Scientist: How does a small protein grip a site that combines a strand's exposed backbone, greasy leucines and several charged side chains? That is the problem posed by this DsrE family protein.

The target sequence is: MGRQLPRADVLLAVMGGPHVNDTVTSAVRLAQALLERGATVQIWTCGHATGLTKQSLGGSKPRNLENWEYDYPSSAMLAKELLDSFPEQLTWYSCRFCTEERGSQPHIEQIRLRPPFKFTEHLDAVDNALFLGVC

The starting minibinder, 65 residues long, is: GIHVIIWNKKLGIFEFEIENPEVFTEAMIYFLLELSRLSKEGEPSEETREELRRKFEERIERAAA

Co-folded model of the target and the binder:
């Protein structure tokens, strides 16, 4: 009766503890390496990590007259590029309650909101899970 | 450093602290490949888990040197 999540080889769960920017960068690098090797990957963000895919972050960090010498993509643009590159291998979920509690909406359009009390469905869909940012 | 908890459906939970983010991706790919291979070999033993943990820690140390 209910929906089943697509199977994936690995779940990368970014839980939003301290050093969230470094943690997300490491998760994205690992995800890209796994995807390039043909693996299927789920990403889950919770806590502070839900803010990293907000539409309001734009395509890159601000580069107006104050910061024009750098062209670093925002975390949201990095996520978008990864999802666009691997649309059949990568799914990115974000905790609905943390998103609402922290005002992290709207996300970029490729992010799927999921309630955290259904997290076991995500675990059921994978053989391996990595949890980052747990403290 | 990067604190990582790894869960495998058959082999259970592993926990590591990886000090250098530059080695994180390679180390995790290695560990995931070994987990996948060992999880197909039947029921886990504590000796198997300890050997996997030791090999992974040795690889992280060597890569950081």
């Amino acid at each position: 009766m209910g929906r089943q999540l697509p199977r994936a080889d690995v779940l990368l769960a970014v839980m939003g503890g301290p050093h969230v920017n470094d943690t997300v960068t490491s998760a994205v690098r690992l995800a890209q390496a796994l995807l390039e090797r043909g693996a299927t990957v789920q990403i889950w963000t919770c806590g502070h990590a839900t803010g990293l895919t907000k539409q309001s972050l734009g395509g890159s960090k601000p580069r107006n007259l104050e910061n024009w010498e750098y062209d670093y993509p925002s975390s949201a643009m990095l996520a978008k590029e990864l999802l666009d590159s691997f649309p059949e291998q990568l799914t990115w979920y974000s905790c609905r309650f943390c998103t609402e509690e922290r005002g992290s909406q709207p996300h970029i359009e490729q992010i799927r909101l999921r309630p955290p009390f259904k997290f076991t469905e995500h675990l059921d869909a994978v053989d391996n899970a990595l949890f980052l940012g747990v403290c | 450093g990067i604190h990582v908890i790894i869960w495998n459906k058959k082999l259970g939970i592993f926990e590591f602290e990886i000090e250098n983010p530059e080695v994180f991706t390679e180390a995790m790919i290695y560990f995931l490949l070994e987990l996948s291979r060992l999880s197909k070999e039947g029921e886990p033993s504590e000796e198997t888990r300890e050997e996997l943990r030791r090999k992974f820690e040795e690889r992280i140390e060597r890569a950081a040197a």

Colleague: Every structure here is predicted, and every effect on binding is a computed judgment rather than a measurement. The binder's first strand pairs with the target's strand at Ala129 and Phe131, while its first helix lies against target Leu30, Leu34 and Leu130. Each round alters the best design so far, the incumbent.

Scientist: Does S45T gain affinity?

Colleague: No, predicted affinity is about the same, so the starting design stays. Binder position 45 is in a loop, where neither serine nor threonine keeps contact with the target.

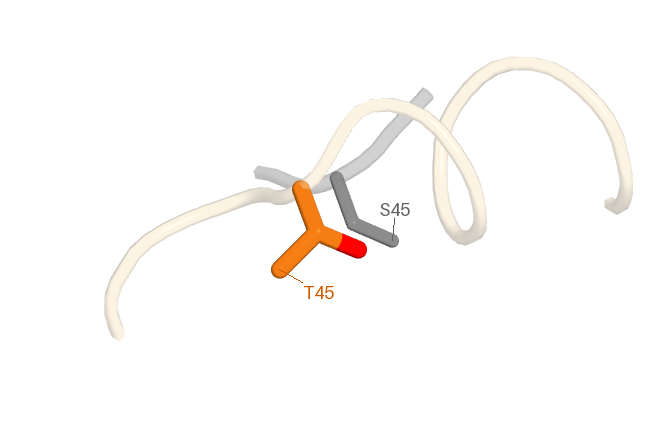
S45T is shown with the old side chain gray and the new one orange; target residues, blue in close-ups, are too distant to appear. In every panel, a dashed line is a polar contact in that particular model; the description keeps to bonds found in a majority of the models.

Scientist: How is binding affected by I6N+I29K+L32K?

Colleague: Very negatively, in the prediction, and the changes are dropped. Binder Ile6, on the strand, rests against target Leu130. On the helix, Ile29 meets target Arg37, and Leu32 sits among target Val10, Leu34, Asn128 and Leu130. The variant cannot be placed reliably. Burying polar and charged groups on this largely greasy surface is probably costly, though no single change can be blamed.

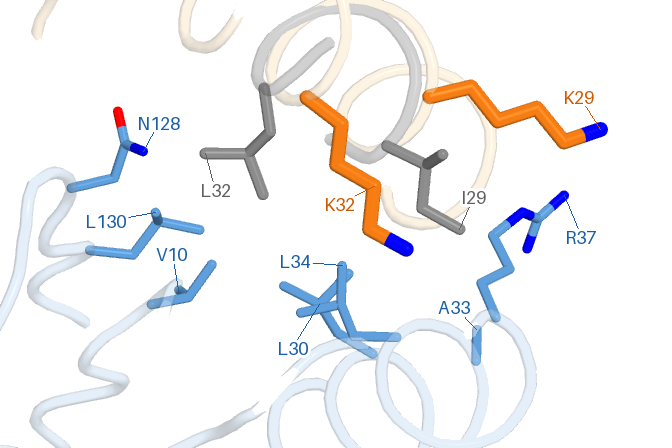
L32K and I29K are overlaid on the earlier design's pose, near target Val10, Leu34, Arg37 and Leu130.

Scientist: Does K9R improve or worsen binding?

Colleague: It improves predicted binding and enters the incumbent. In this binder loop, arginine keeps lysine's salt bridge, packing and backbone pairing with target Asp127, and still lies near the like-charged target Arg7. Its hydrogen bonds to the target backbone shift from Asp124 and Val126 to Leu123 and Val126. Its broader charged tip may suit those carbonyls better.

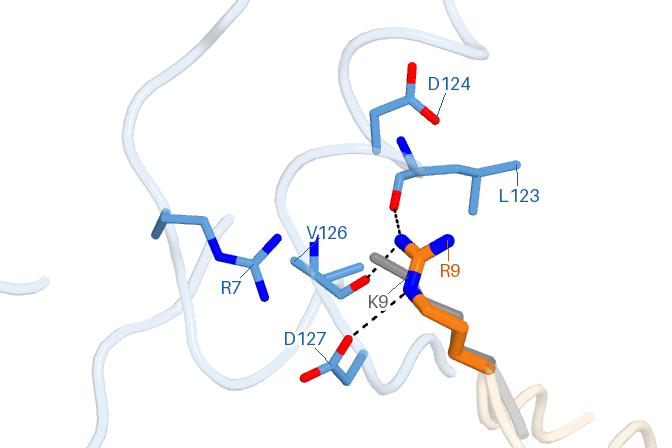
K9R is shown with target Arg7, Leu123, Asp124, Val126 and Asp127.

Scientist: Is it true or false that L33R binds more poorly than the incumbent?

Colleague: False: it is predicted to bind more strongly, and it is kept. Leu33 on the binder helix has no lasting target contact, whereas Arg33 approaches target Arg37, which would ordinarily repel it. Binder Leu32 picks up packing against target Val10, but the contacts do not really explain the gain.

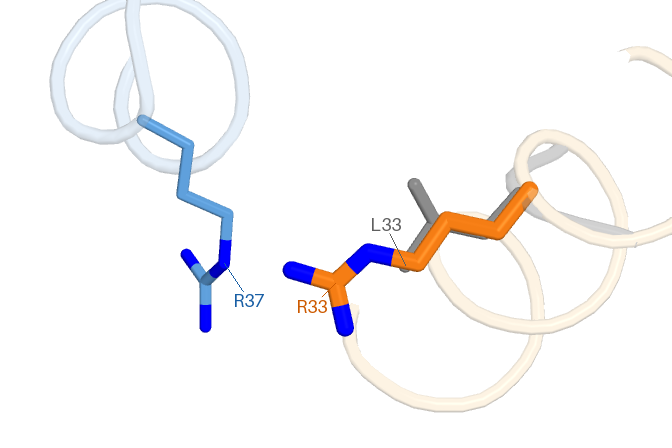
L33R is shown beside target Arg37.

Scientist: Suppose W7L+N8H+M28I goes in. What happens to binding?

Colleague: Predicted binding falls sharply, so the incumbent stands. On the binder strand, Leu7 preserves the backbone bond to target Ala129 but loses tryptophan's packing against target Leu123, Val126, Asp127 and Ala129. His8 loses asparagine's hydrogen bonds to target Asp127 and Asn128. On the helix, Ile28 reaches target Leu30 but, unlike methionine, misses Leu130. Any of these losses could contribute.

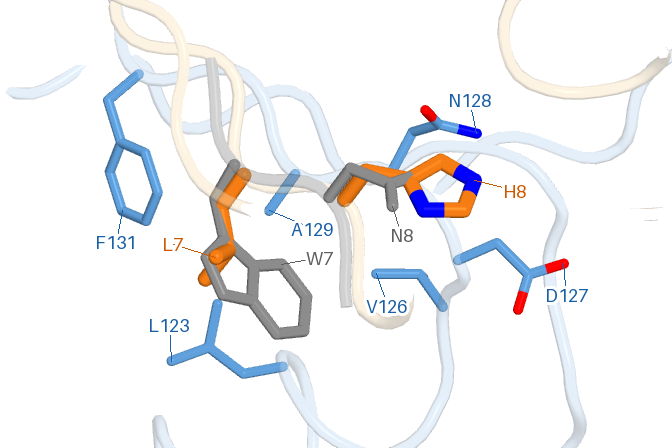
W7L and N8H are shown with target Leu123, Val126, Asp127, Asn128 and Ala129.

Scientist: Is L35V a change that raises affinity?

Colleague: No, computed affinity hardly moves, and Leu35 stays. Either side chain at this binder helix position only grazes target Asn128, so shortening it presumably costs little.

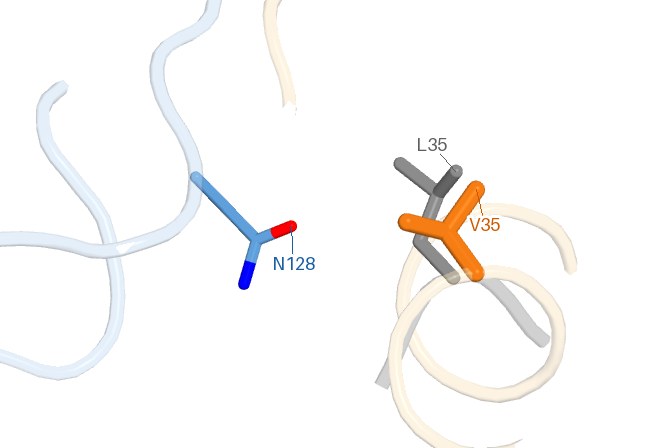
L35V is shown near target Asn128.

Scientist: What does T25V do to binding?

Colleague: Very little, by prediction, so Thr25 remains. This binder helix residue leans on target Leu30, and the similarly shaped valine also reaches target Arg29. Threonine's hydroxyl appears dispensable, but the added contact brings no clear benefit.

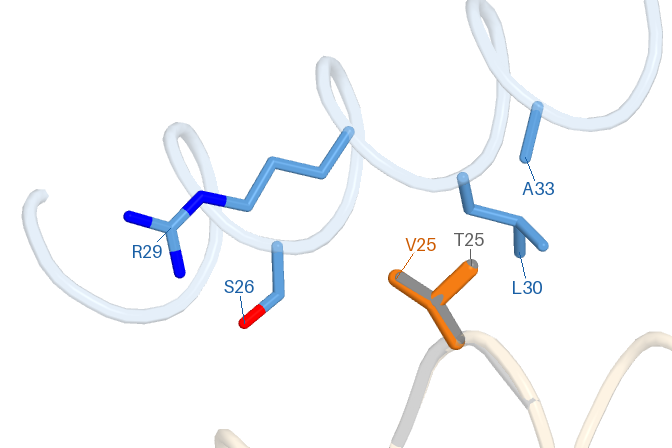
T25V is shown with target Ser26, Arg29, Leu30 and Ala33.

Scientist: Can you tell me whether M28G helps or hurts?

Colleague: It hurts predicted binding and is discarded. Binder Met28 spans Leu30 on the target's helix and Leu130 on its strand, while glycine scarcely reaches Leu30. Binder Ile29 gains contact with target Ala33, but that apparently cannot replace the missing side chain. Glycine may also loosen the helix.

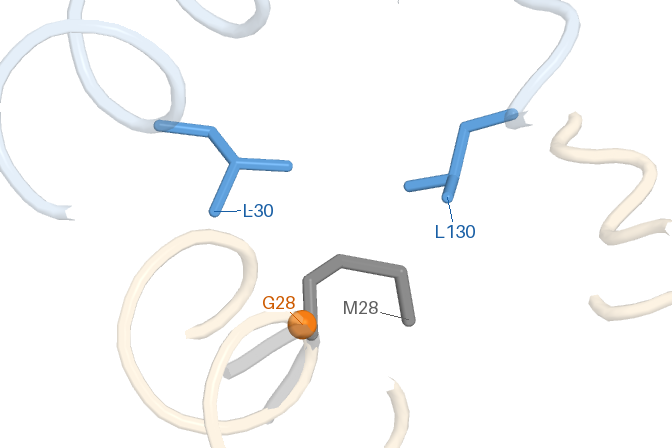
M28G is shown with target Leu30 and Leu130.

Scientist: Would I2V bind more weakly than the incumbent, or not?

Colleague: No, predicted binding is comparable, and Ile2 stays. At the start of the binder strand, isoleucine brushes target Ser26 and Leu132, while valine settles against Ser26. Either seems adequate at this edge.

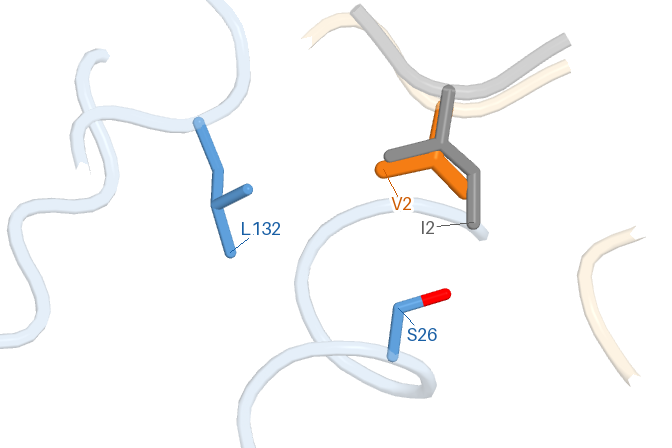
I2V is shown with target Ser26 and Leu132.

Scientist: If I2D+F24S+I29V is introduced, what happens?

Colleague: Binding is expected to decrease, so the set is dropped. Binder Phe24 nestles against target Ser26, Leu30 and Leu132, contacts that serine loses entirely. Asp2 gives up isoleucine's light touch, while Val29 still meets target Arg37. A new salt bridge from binder Glu22 to target Arg29 does not offset the losses. The missing aromatic ring is a plausible cause, but it is not isolated here.

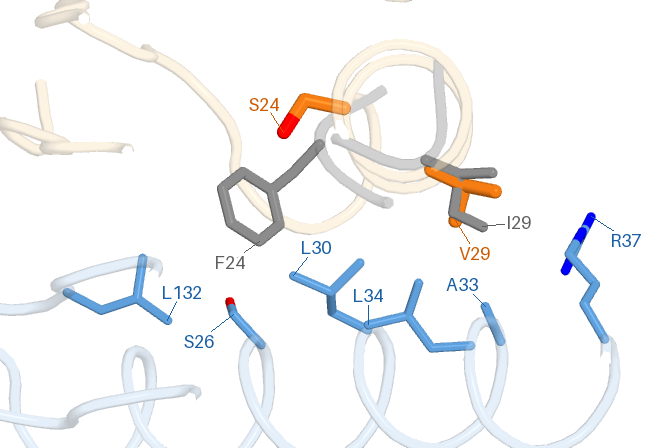
I29V and F24S are shown with target Ser26, Leu30, Arg37 and Leu132.

Scientist: Does M28T bring a gain in affinity?

Colleague: No, it reduces modelled affinity, and Met28 stays. Threonine still touches target Leu30 and Leu130, and binder Ile29 adds contacts with target Leu30 and Ala33, so contacts alone do not explain it. A long, flexible, nonpolar side chain may fill this space better than a short, branched, polar one.

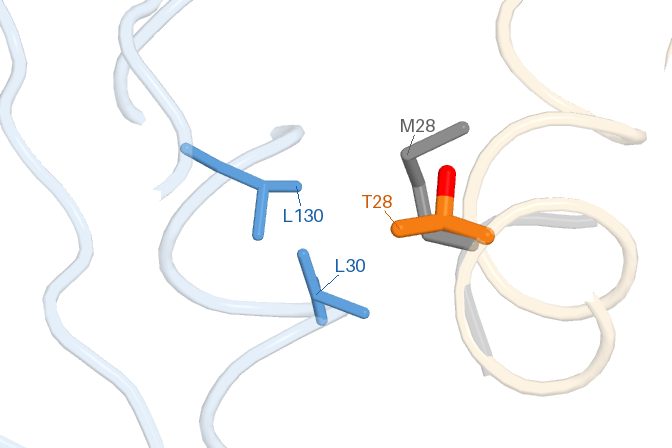
M28T is shown with target Leu30 and Leu130.

Scientist: How does binding respond to L32I?

Colleague: Hardly at all in the prediction, so Leu32 is retained. On the binder helix, isoleucine keeps the contacts with target Val10, Leu34 and Leu130, losing that with Asn128. Covering the nonpolar patch seems to matter more than where the side chain branches.

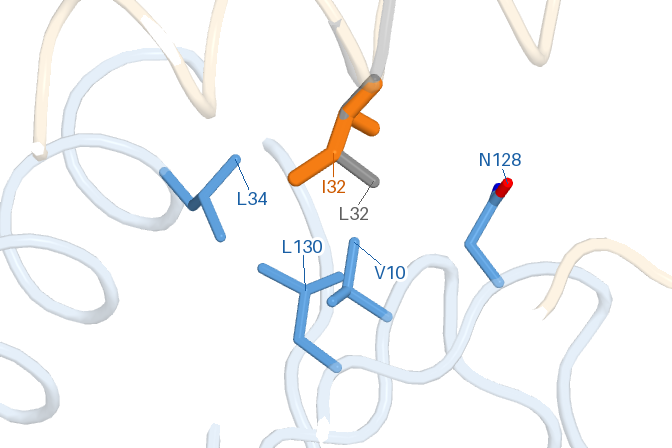
L32I is shown with target Val10, Leu34, Asn128 and Leu130.

Scientist: Is binding better or worse with L11M+S36N+A63L?

Colleague: Better, as computed, and all three are carried forward. Ser36 on the binder's first helix only skims target Asn128, whereas the longer Asn36 hydrogen-bonds to it. Binder positions 11, on the second strand, and 63, on the second helix, have no persistent target contact before or after. The new bond is an appealing explanation, but the other changes could act through the fold.

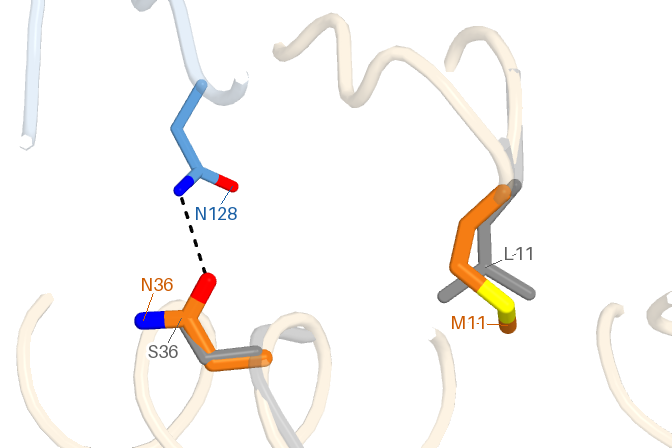
S36N and L11M are shown with target Asn128.

Scientist: Is it fair or mistaken to say that N8H binds less well than the incumbent?

Colleague: Mistaken, since predicted binding is similar, though Asn8 stays. On the binder strand, asparagine hydrogen-bonds to target Asn128 and the backbone of Asp127, while histidine merely brushes them. Those bonds seem expendable here. That points toward W7L or M28I in the earlier triple change, although that design lacked Asn36.

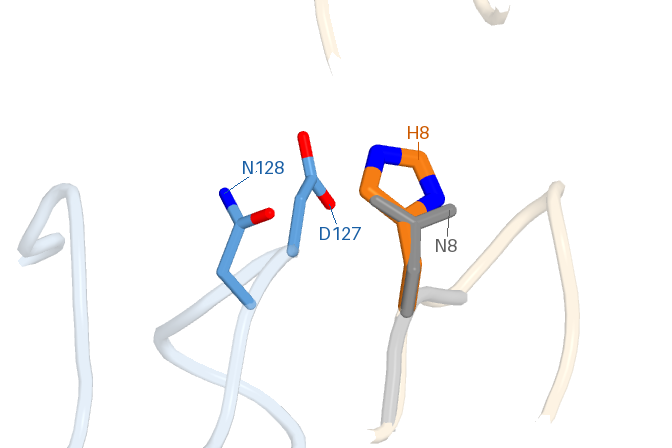
N8H is shown with target Asp127 and Asn128.

Scientist: Say V4P+E22L+N36R goes in. Where does that leave binding?

Colleague: Lower, by prediction, and the incumbent holds. Binder Val4 fits against target Leu130 and Leu132, but proline only grazes Phe131 and Leu132, and binder Ile5 loses its packing against target Phe131. Proline may distort the pairing strand. Arg36 also forfeits the hydrogen bond to target Asn128, and Leu22 loses glutamate's faint contact with target Arg29, so the blame cannot be assigned.

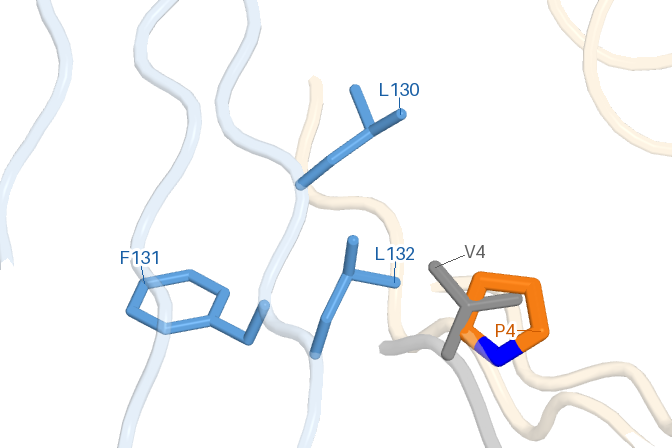
V4P is shown with target Leu130, Phe131 and Leu132.

Scientist: Does H3Y+N8K+T25Y increase affinity?

Colleague: No, predicted affinity drops steeply, and none is kept. Binder Tyr3, like histidine, only skirts target Phe131 through Val134. Lys8 bonds to and lies against target Asn128 but loses the bond to Asp127's backbone. Tyr25 touches target Arg29 as well as Leu30. Elsewhere, binder Ile5, Leu32 and Asn36 lose contacts with target Val134, Leu34 and Asn128, respectively. The bulkier residues may nudge the binder out of its fit.

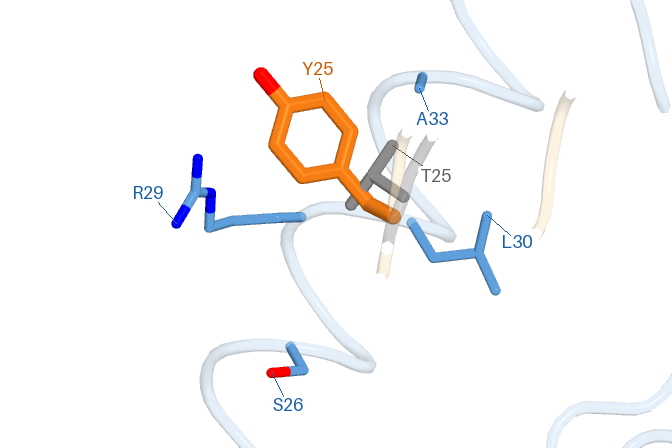
T25Y is shown with target Ser26, Arg29, Leu30 and Ala33.

Scientist: How is binding affected by I2M+I6Y+E22P?

Colleague: It is predicted to be much weaker, and the set is rejected. Binder Met2 now rests against target Thr23 and Ser26, while Pro22, like glutamate, hardly reaches target Arg29. Tyr6 keeps isoleucine's contact with target Leu130 and adds packing and a hydrogen bond to Asn128. However, binder Val4 and Leu32 both lose target Leu130, and Leu32 also loses target Leu34. Tyrosine may crowd its neighbours, or proline may disturb the helix.

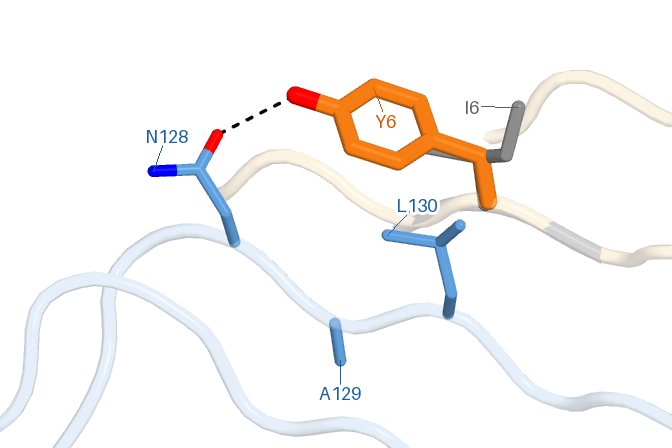
I6Y is shown with target Asn128, Ala129 and Leu130.

Scientist: Which design comes out best overall?

Colleague: The one carrying K9R+L11M+L33R+S36N+A63L, with a confidently modelled interface and far better predicted binding than the start.

Its sequence is: GIHVIIWNRKMGIFEFEIENPEVFTEAMIYFLRELNRLSKEGEPSEETREELRRKFEERIERLAA

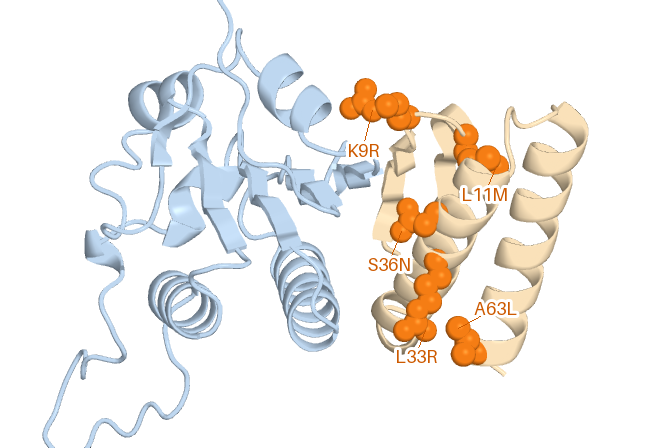
The final complex has the target pale blue, the binder pale orange and the side chains that differ from the start as orange spheres.

Scientist: So what does this target want from a binder?

Colleague: The predictions favor a strand whose backbone pairs through binder Ile5 and Trp7 with target Phe131 and Ala129. Compact, nonpolar Val4 and Ile6 lie against target Leu130, and the large Trp7 ring reaches target Leu123. On the binder helix, they favor aromatic Phe24, long Met28, and leucine or isoleucine at 32 to cover the target's leucines. At the polar rim, they prefer arginine at binder position 9 beside target Asp127, possibly Asn36 beside target Asn128, and Arg33 for unclear reasons.

They disfavor shrinking Met28. From combined changes, and so less certainly, they also argue against polar residues on the greasy face, proline in the pairing strand, and extra bulk that adds contacts at the expense of the central packing.